Mutating a minibinder against a Bacteroides fimbrillin family protein

The target is a fimbrillin family protein from Bacteroides.

Target sequence: MRKQNVWALCLMGMACLVSCNNEQEFSYMKTDSPLNLTAVQVKQSVQSRASSDNQWIGDGTEHVSVSDGSDAATYTVVNENGELQCSDENNQLYWASATEEQTVTAWYPATADNKLWGSWTVKSDQSGDGYQQSDMMYANTKVALQGSHVLPFRHQTAKVIVHLLKNEVMAEELAGATVTIKNVALQGNVNEGALIRNEQAGVEDVNPKAVSPMKDYLASYEALLIPQLVKNKVFIEIKTTGGKTFTYKPKGNEGLLEGTYQNIYYVTVGKPGISVVVERGGLQWGQEGEDQIVDMTHE

Starting binder sequence: MTQQEMKDKVMEIGADLKLDKYNIHRVLFLLHQLLIDDDDDEDDNESLLDFVLSRFREIGFSDEKLEEVRQLYKEWKSQ

Here is the predicted structure of the unmutated complex.
Amino acid sequence: MRKQNVWALCLMGMACLVSCNNEQEFSYMKTDSPLNLTAVQVKQSVQSRASSDNQWIGDGTEHVSVSDGSDAATYTVVNENGELQCSDENNQLYWASATEEQTVTAWYPATADNKLWGSWTVKSDQSGDGYQQSDMMYANTKVALQGSHVLPFRHQTAKVIVHLLKNEVMAEELAGATVTIKNVALQGNVNEGALIRNEQAGVEDVNPKAVSPMKDYLASYEALLIPQLVKNKVFIEIKTTGGKTFTYKPKGNEGLLEGTYQNIYYVTVGKPGISVVVERGGLQWGQEGEDQIVDMTHE
Amino acid sequence: MTQQEMKDKVMEIGADLKLDKYNIHRVLFLLHQLLIDDDDDEDDNESLLDFVLSRFREIGFSDEKLEEVRQLYKEWKSQ
Repeated sequence: MRKQNVWALCLMGMACLVSCNNEQEFSYMKTDSPLNLTAVQVKQSVQSRASSDNQWIGDGTEHVSVSDGSDAATYTVVNENGELQCSDENNQLYWASATEEQTVTAWYPATADNKLWGSWTVKSDQSGDGYQQSDMMYANTKVALQGSHVLPFRHQTAKVIVHLLKNEVMAEELAGATVTIKNVALQGNVNEGALIRNEQAGVEDVNPKAVSPMKDYLASYEALLIPQLVKNKVFIEIKTTGGKTFTYKPKGNEGLLEGTYQNIYYVTVGKPGISVVVERGGLQWGQEGEDQIVDMTHE
Repeated sequence: MTQQEMKDKVMEIGADLKLDKYNIHRVLFLLHQLLIDDDDDEDDNESLLDFVLSRFREIGFSDEKLEEVRQLYKEWKSQ
């Protein structure tokens, strides 16, 4: 009795294969191929080697949301190369076509409902966990089963790097100095993945992250800021342990803070005050996978 | 012209060029920051406008469309 049932099942299986093939019906279905993608962080900074915010940890603690336009799911970054695996097998996404490209949208950190934020706020205290908690990334690109599987994640904040240059005359007074980013908006709106300043938000100060300085610097700091124009107001403040205060007010594009870009402020303190040279770098918007010098601003 | 009318015109130009809305929002933001920054330094504002227009070019605005954006900026500033 059991063997007859097994044989009946086999015969029914072969009959289904012969009678069920309709290529037109299969062309309207999603494929059986899991949507297998790799997240690549596009570099925001080319000079900061003390920060690793352009590299996945890849230990399973990092999550992204992925949307194919109809459905969305949370994916886990499973290694340092940015390979993605669906976090819940029941929510697995599949390639829509074996032959056609499709648009995929993704963002970091993942959202609990897999819907992109309408707003983003950076932390006023970035000297600890607040720096990483201020980082948001967005990807929107065309992928194909028989083509690119790469999602280029771009940091939507504007990165600011401050280097205090060595100065033998001021070295003791600058030892243990406090650097503050001043008078910046911390709230932004998210429009189609682009982070922009919330114009209704007031300004606040930011305590930047101290990073290990390169050989020519006394100290180095980093901050992730909302894209905005900072002009004709104090932007960088340095207080020495002796109680002296030095301030910098950007002019022109020195304080133009763009998402996906960085500004590097080379600061010399002393005689008669403060001197700042500003350099801008990073990948140009719209030139994916290429490193280019896009803007360099010097005072 | 209102801020919203200027934004709508820039969005329309970007749509006619078939550009990604993400990119249009980024460059529109830069233009808007320049427009609301009522700084007395006119030389600074021209340098900033040229820089902002270079970002419009990077995302795919042609020279013709850059001139349209420049005229929108001038119309708004003359109010």

All structures and binding outcomes described here are computed predictions, and none comes from an experiment.

Step 1. His25Asn and Gln33Met change helix 2 of the starting binder, which is the current lead. His25 rests against target Asn191 and Glu192, and Gln33 against target Leu229. With both mutations, predicted binding deteriorates, and the lead is unchanged. Met33 reaches target Gln228 and Leu256, but Asn25 only grazes Glu192, and the binder's Lys21 and Tyr22 lose some packing. The loosening around position 25 may be responsible, though this step alone cannot separate the mutations.

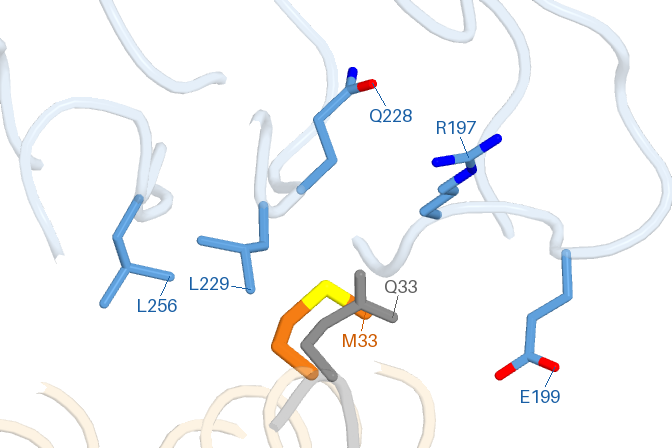
Gln33Met, with the old side chain in gray, the new one in orange, and target residues including Gln228, Leu229 and Leu256 in blue. Dashes in these pictures mark polar contacts in a single prediction; some don't hold up in repeat predictions, and the text doesn't count them.

Step 2. Asp20Glu is paired with Arg26Ala. The binder's loop residue Asp20 hydrogen bonds to target Asn140. Its Arg26, in helix 2, lies against target Ala194, Thr260 and Trp285 and hydrogen bonds to Thr260 and the Gly259 backbone. Predicted binding goes down sharply, and the pair is dropped. Glu20 hardly meets Asn140, and Ala26 keeps only a glancing contact with Ala194. Alanine has neither the reach nor the hydrogen bond donors of arginine, a plausible cost, but Glu20 may contribute too.

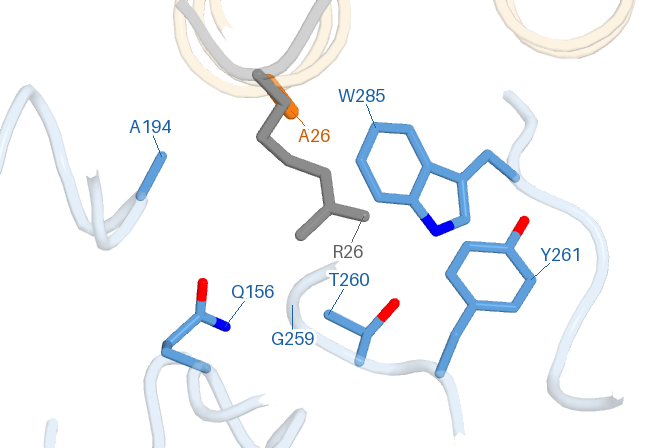
Arg26Ala beside target Ala194, Gly259, Thr260 and Trp285.

Step 3. Phe51Asn and Arg55Tyr alter binder helix 3. Phe51 contacts target Leu256, Glu258 and Arg280, while Arg55 forms a salt bridge with Glu258, leans on target Tyr261 and sits near the like charge of Arg280. When binding is modelled for this variant, the result is a large loss relative to the current lead. No reliable bound arrangement emerges, so the new contacts are unknown. Removing a broad aromatic surface and a charge pair together probably leaves this helix poorly anchored.

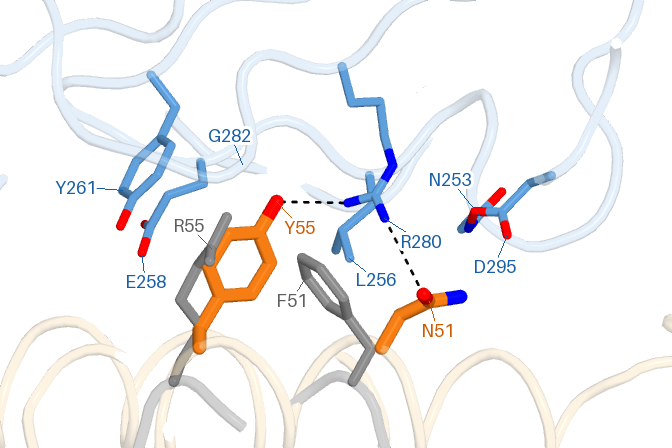
Phe51Asn and Arg55Tyr with target Leu256, Glu258, Tyr261 and Arg280.

Step 4. Arg26Val and Arg55Glu replace the binder arginines that engage target Gly259 and Thr260, and target Glu258, respectively. Applied to this binder, the pair is predicted to be strongly detrimental. The binder cannot be placed on the target with confidence. Valine offers no side-chain hydrogen bonds, and Glu55 would bring a negative charge toward Glu258, so either mutation could account for the loss.

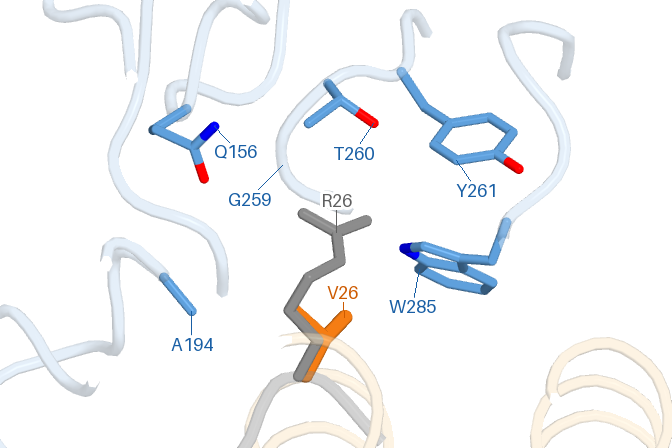
Arg26Val with target Ala194, Gly259, Thr260 and Tyr261.

Step 5. Asp37Asn removes the charge from a binder loop residue that touches target Leu229 and forms a salt bridge with target Lys231. For predicted binding, the mutation is inconsequential, and it is not kept. Asn37 stays against Leu229 but lets go of Lys231, and the binder's Asp39 and Leu48 lose packing. The salt bridge seems to add little, as often happens when water competes for both charges.

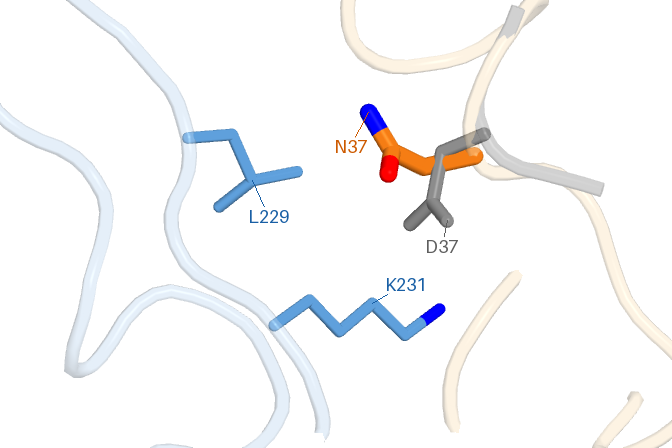
Asp37Asn next to target Leu229 and Lys231.

Step 6. Tyr22Leu changes a helix 2 residue that lies against target Tyr138, Gln156, Gly193 and Ala194 and hydrogen bonds to Gln156. With leucine here, computed binding deteriorates versus the current lead. Leu22 keeps the other packing but loses Gln156, and the binder's Arg26 loses its hydrogen bonds to target Gly259 and Thr260. This patch may prefer a side chain with a polar tip, which leucine lacks.

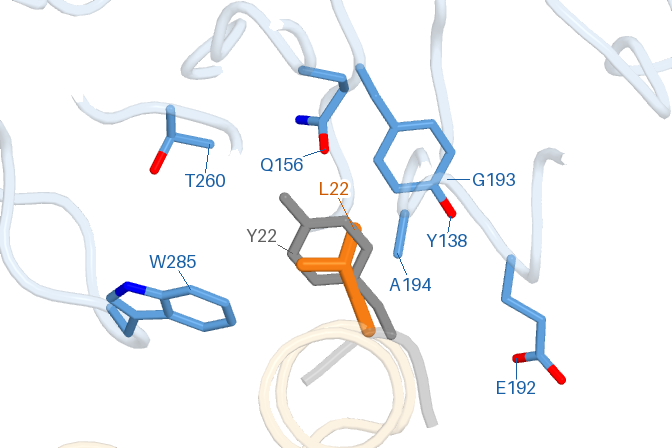
Tyr22Leu among target Tyr138, Gln156, Gly193 and Ala194.

Step 7. Asp37Ile puts a branched hydrocarbon in place of the loop aspartate that contacts target Leu229 and Lys231. Predicted binding stays put, and the starting design remains the lead. Ile37 rests on both residues without a salt bridge, while the binder's Asp39 and Phe51 give up some packing. Since both a polar and a nonpolar replacement are tolerated, the charge at position 37 appears dispensable.

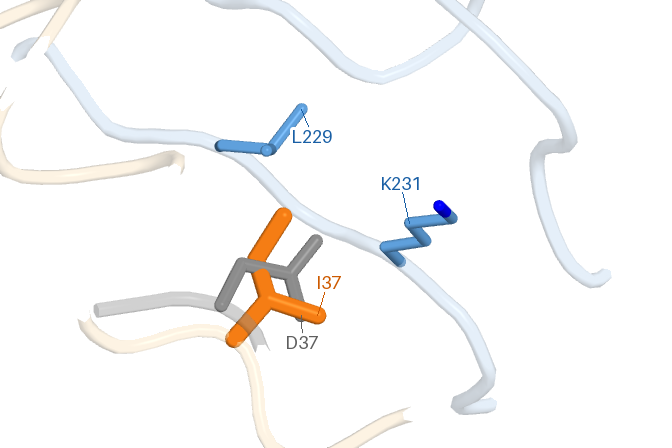
Asp37Ile next to target Leu229 and Lys231.

Step 8. Phe29Asp replaces a ring in helix 2 that sits against target Ile196, Pro227 and Gln228. Modelling this variant gives a gain in binding over the current lead, and it becomes the new lead. Asp29 retains only Ile196. Elsewhere, binder Gln33 gains packing with target Gln228 and binder Arg55 with target Trp285, while the binder's Leu30 and Asp37 lose some. The contacts do not clearly explain the gain, although the neighbors may settle better around a smaller side chain.

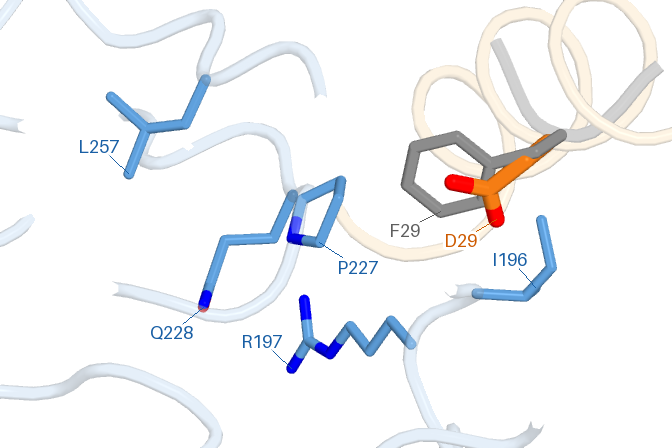
Phe29Asp facing target Ile196, Pro227 and Gln228.

Step 9. Asn23Ser and Leu48Phe are made on the Asp29 lead. Asn23, in helix 2, has no lasting contact with the target, whereas Leu48, in helix 3, touches target Gly252 and Asn253. The pair is predicted to be highly detrimental to binding and is discarded. Ser23 remains unengaged, and Phe48 lies against target Leu229 and Leu256 instead. The binder's Leu30 and Asp37 regain packing, but its Asn45 loses a hydrogen bond to target Lys231 and its Arg55 leaves target Trp285. The bulkier ring may displace helix 3, though an effect of Ser23 cannot be excluded.

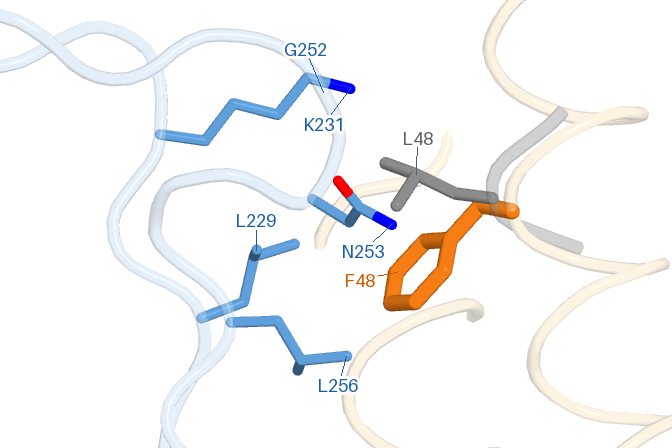
Leu48Phe with target Leu229, Gly252, Asn253 and Leu256.

Step 10. Tyr22Glu and Leu34Val both fall in helix 2. Tyr22 hydrogen bonds to target Gln156 and touches the patch around it, while Leu34 only brushes target Leu229. For binding, the pair is expected to be inconsequential, and it is not carried forward. Val34 still brushes Leu229. Glu22 keeps the Gln156 hydrogen bond and, like binder Asp20, gains a salt bridge with target Arg154. The binder's Lys21 and His25 add polar contacts with target Glu192, but its Arg26 loses its hydrogen bonds. These gains and losses may roughly cancel.

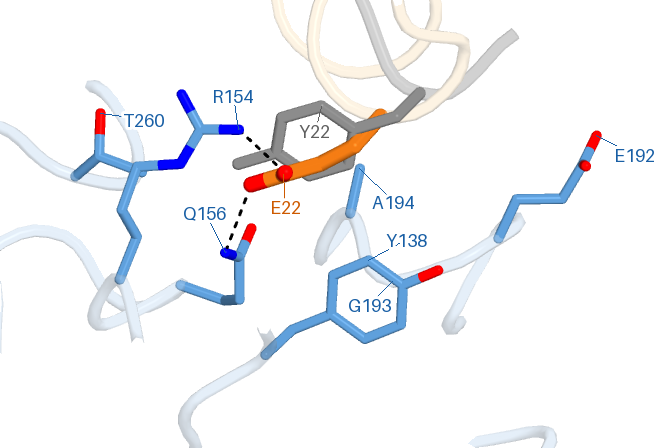
Tyr22Glu among target Tyr138, Arg154, Gln156 and Ala194.

Step 11. Gln33Trp comes with Asp37Glu. In the current lead, Gln33 contacts target Gln228 and Leu229 and hydrogen bonds to the Leu229 backbone, while Asp37 merely skims target Arg197, Leu229 and Lys231. With this pair, predicted binding deteriorates greatly. Trp33 spreads across target Arg197, Gln228, Leu229 and Leu256 without the hydrogen bond, and Glu37 rests on Leu229. Helix 3 gains contacts, but binder Tyr22 loses much of its packing. One possible reading is that the large indole gains local contact by levering the other end of helix 2 away, although it is not tested alone.

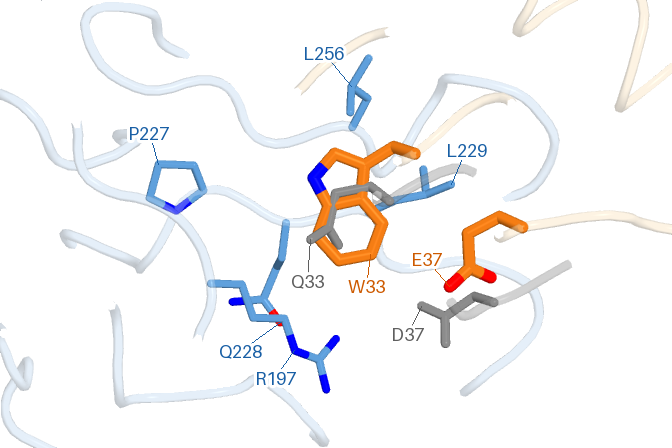
Gln33Trp and Asp37Glu with target Arg197, Gln228, Leu229 and Leu256.

Step 12. Ser78Ala changes a residue in binder helix 4 that makes no persistent contact with the target. Computed binding stays put, and the lead keeps its serine. Ala78 is equally uninvolved, so the position is probably too remote for so small a change to matter.

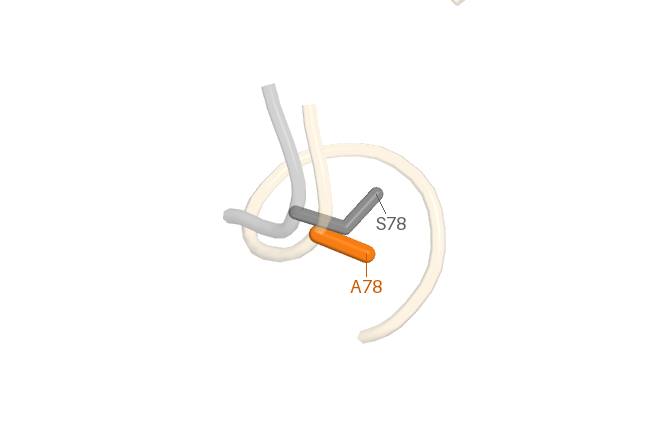
Ser78Ala, with no target residue near enough to be shown.

Step 13. Arg26Ser is combined with Ile59Leu. Arg26 touches target Ala194 and hydrogen bonds to target Gly259 and Thr260, while Ile59, in helix 3, has no stable target contact in this lead. The modelled result is a large loss of binding. Ser26 only grazes target Ala194, Leu195 and Ile196, and Leu59 stays unengaged. Added packing by the binder's Leu30 and Leu48 does not compensate. As in steps 2 and 4, losing the long arginine is a likely cause, but each of these variants also carries a second mutation.

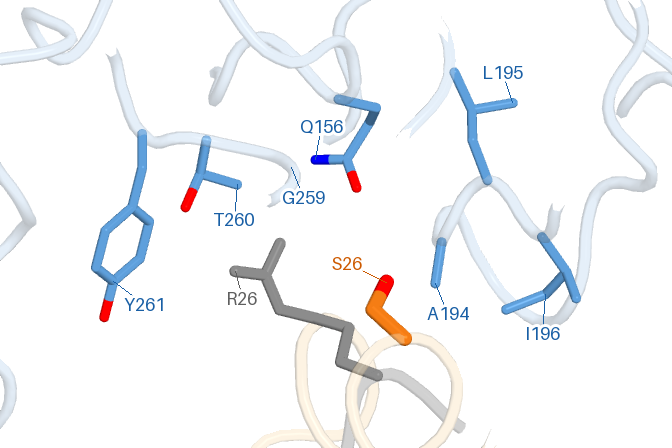
Arg26Ser near target Ala194, Leu195, Ile196, Gly259 and Thr260.

Step 14. Leu30His changes a helix 2 residue that lies against target Glu258. Applied to the current lead, it is predicted to be severely detrimental to binding. His30 keeps that contact and adds a hydrogen bond to Glu258. Binder Asp37 forms a salt bridge with target Lys231, while binder Lys21 leaves target Glu192. These contacts do not explain so large a loss. Perhaps stripping water from a polar ring costs more than its hydrogen bond returns.

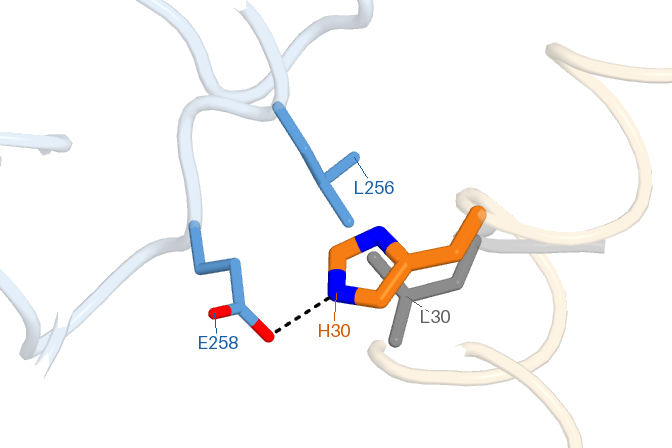
Leu30His beside target Leu256 and Glu258.

Step 15. Gln33Met is made alone on the Asp29 lead, replacing the amide that touches target Gln228 and hydrogen bonds to the backbone of target Leu229. For predicted binding, the mutation is harmful, and it is not kept. Met33 contacts target Ile196, Pro227, Gln228 and Leu229 but lacks the hydrogen bond. Binder Asn45 also loses its bond to target Lys231, and binder Arg26 its contact with target Ala194. In this setting, the wider packing apparently fails to repay the lost polar contacts.

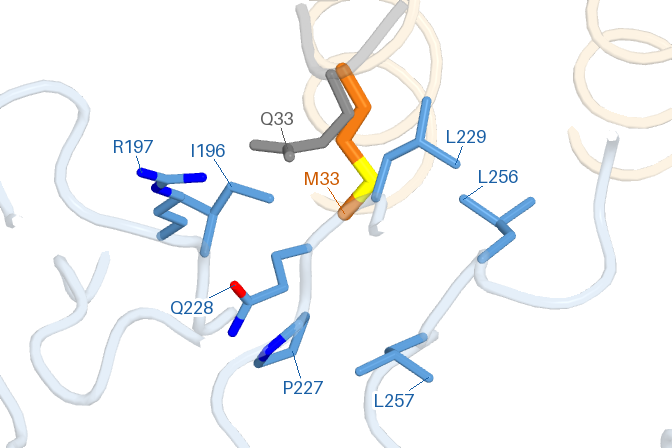
Gln33Met with target Ile196, Pro227, Gln228 and Leu229.

Step 16. Val27Ile slightly enlarges a helix 2 residue that has no regular contact with the target. With isoleucine here, modelled binding deteriorates steeply versus the current lead. Ile27 just reaches target Trp285, and binder Asp37 gains packing with target Leu229. Neither change accounts for the result, and crowding within the binder is only a guess.

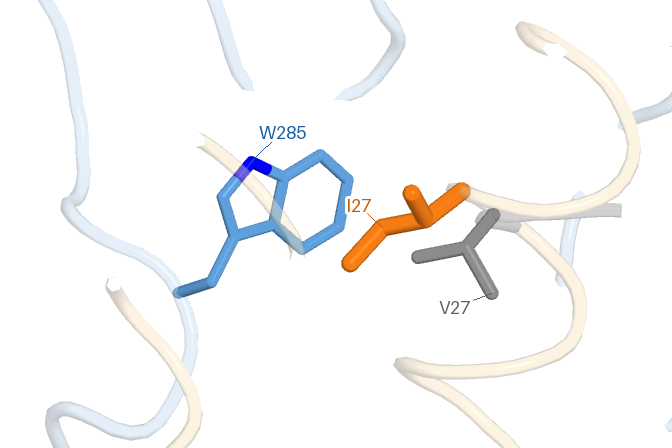
Val27Ile near target Trp285.

Step 17. Asp29Phe and Gln33Met change positions about one helical turn apart. Asp29 touches target Ile196, and Gln33 engages target Gln228 and Leu229. Predicted binding goes up greatly, and this variant becomes the lead. The binder shifts on the target. Phe29 covers target Ile196, Pro227, Gln228, Leu256 and Glu258, and Met33 lies against Ile196, Gln228, Leu229 and Leu256. The binder's Lys21 and His25 gain polar contacts with target Glu192, and its Tyr22 trades target Tyr138 and Gln156 for Arg154. The ring and the flexible methionine probably form a continuous nonpolar surface over Ile196 and Leu256.

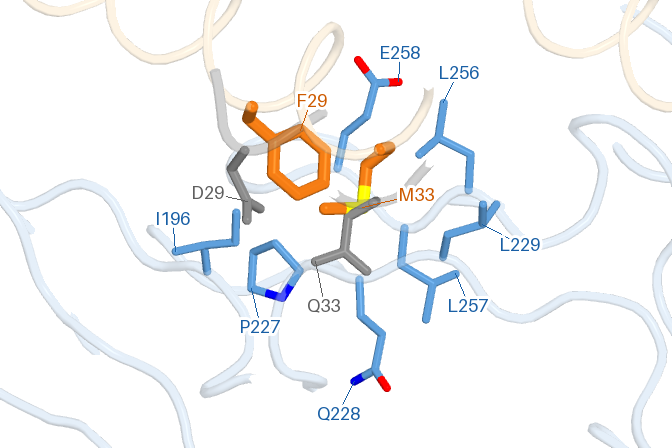
Asp29Phe and Gln33Met with target Ile196, Pro227, Gln228, Leu229, Leu256 and Glu258.

The best design overall is the one from step 17: MTQQEMKDKVMEIGADLKLDKYNIHRVLFLLHMLLIDDDDDEDDNESLLDFVLSRFREIGFSDEKLEEVRQLYKEWKSQ

Because Phe29 is restored, it differs from the start only by Gln33Met, yet it is predicted to bind far better, with a confidently modelled interface. The same mutation lowers predicted binding beside Asp29, so its value depends on its neighbor. The step 1 variant differs from this design only by His25Asn, which identifies that mutation as the liability in that pair.

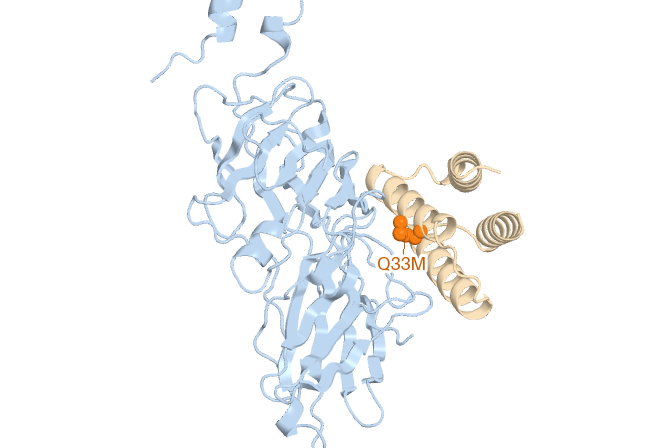
The whole final complex, with the target in pale blue, the binder in pale orange and the Gln33Met side chain as orange spheres.

The predictions favor a binder whose helix 2 presents nonpolar side chains to target Ile196, Pro227, Leu229 and Leu256. Phenylalanine at binder position 29 with methionine at 33 is the best combination tried, and these positions are best chosen together. Nearby, the favored design keeps Leu30 against target Glu258, and Leu48 and the aromatic Phe51 against target Leu256.

Around this center, the predictions favor polar side chains with reach. Binder Lys21 and His25 pair with target Glu192, position 22 suits a residue able to hydrogen bond, binder Arg26 bonds to the target stretch from Gly259 to Tyr261, and binder Arg55 pairs with target Glu258. The support for positions 26, 48, 51 and 55 comes from contacts and paired mutations only. Binder position 37 tolerates asparagine or isoleucine, and position 78 alanine.

The predictions disfavor leucine at binder position 22, asparagine at 25, isoleucine at 27, histidine at 30, and Met33 beside Asp29. With less certainty about the individual cause, they also argue against short side chains at 26, tryptophan at 33, phenylalanine at 48, and removing the ring at 51 or the positive charge at 55.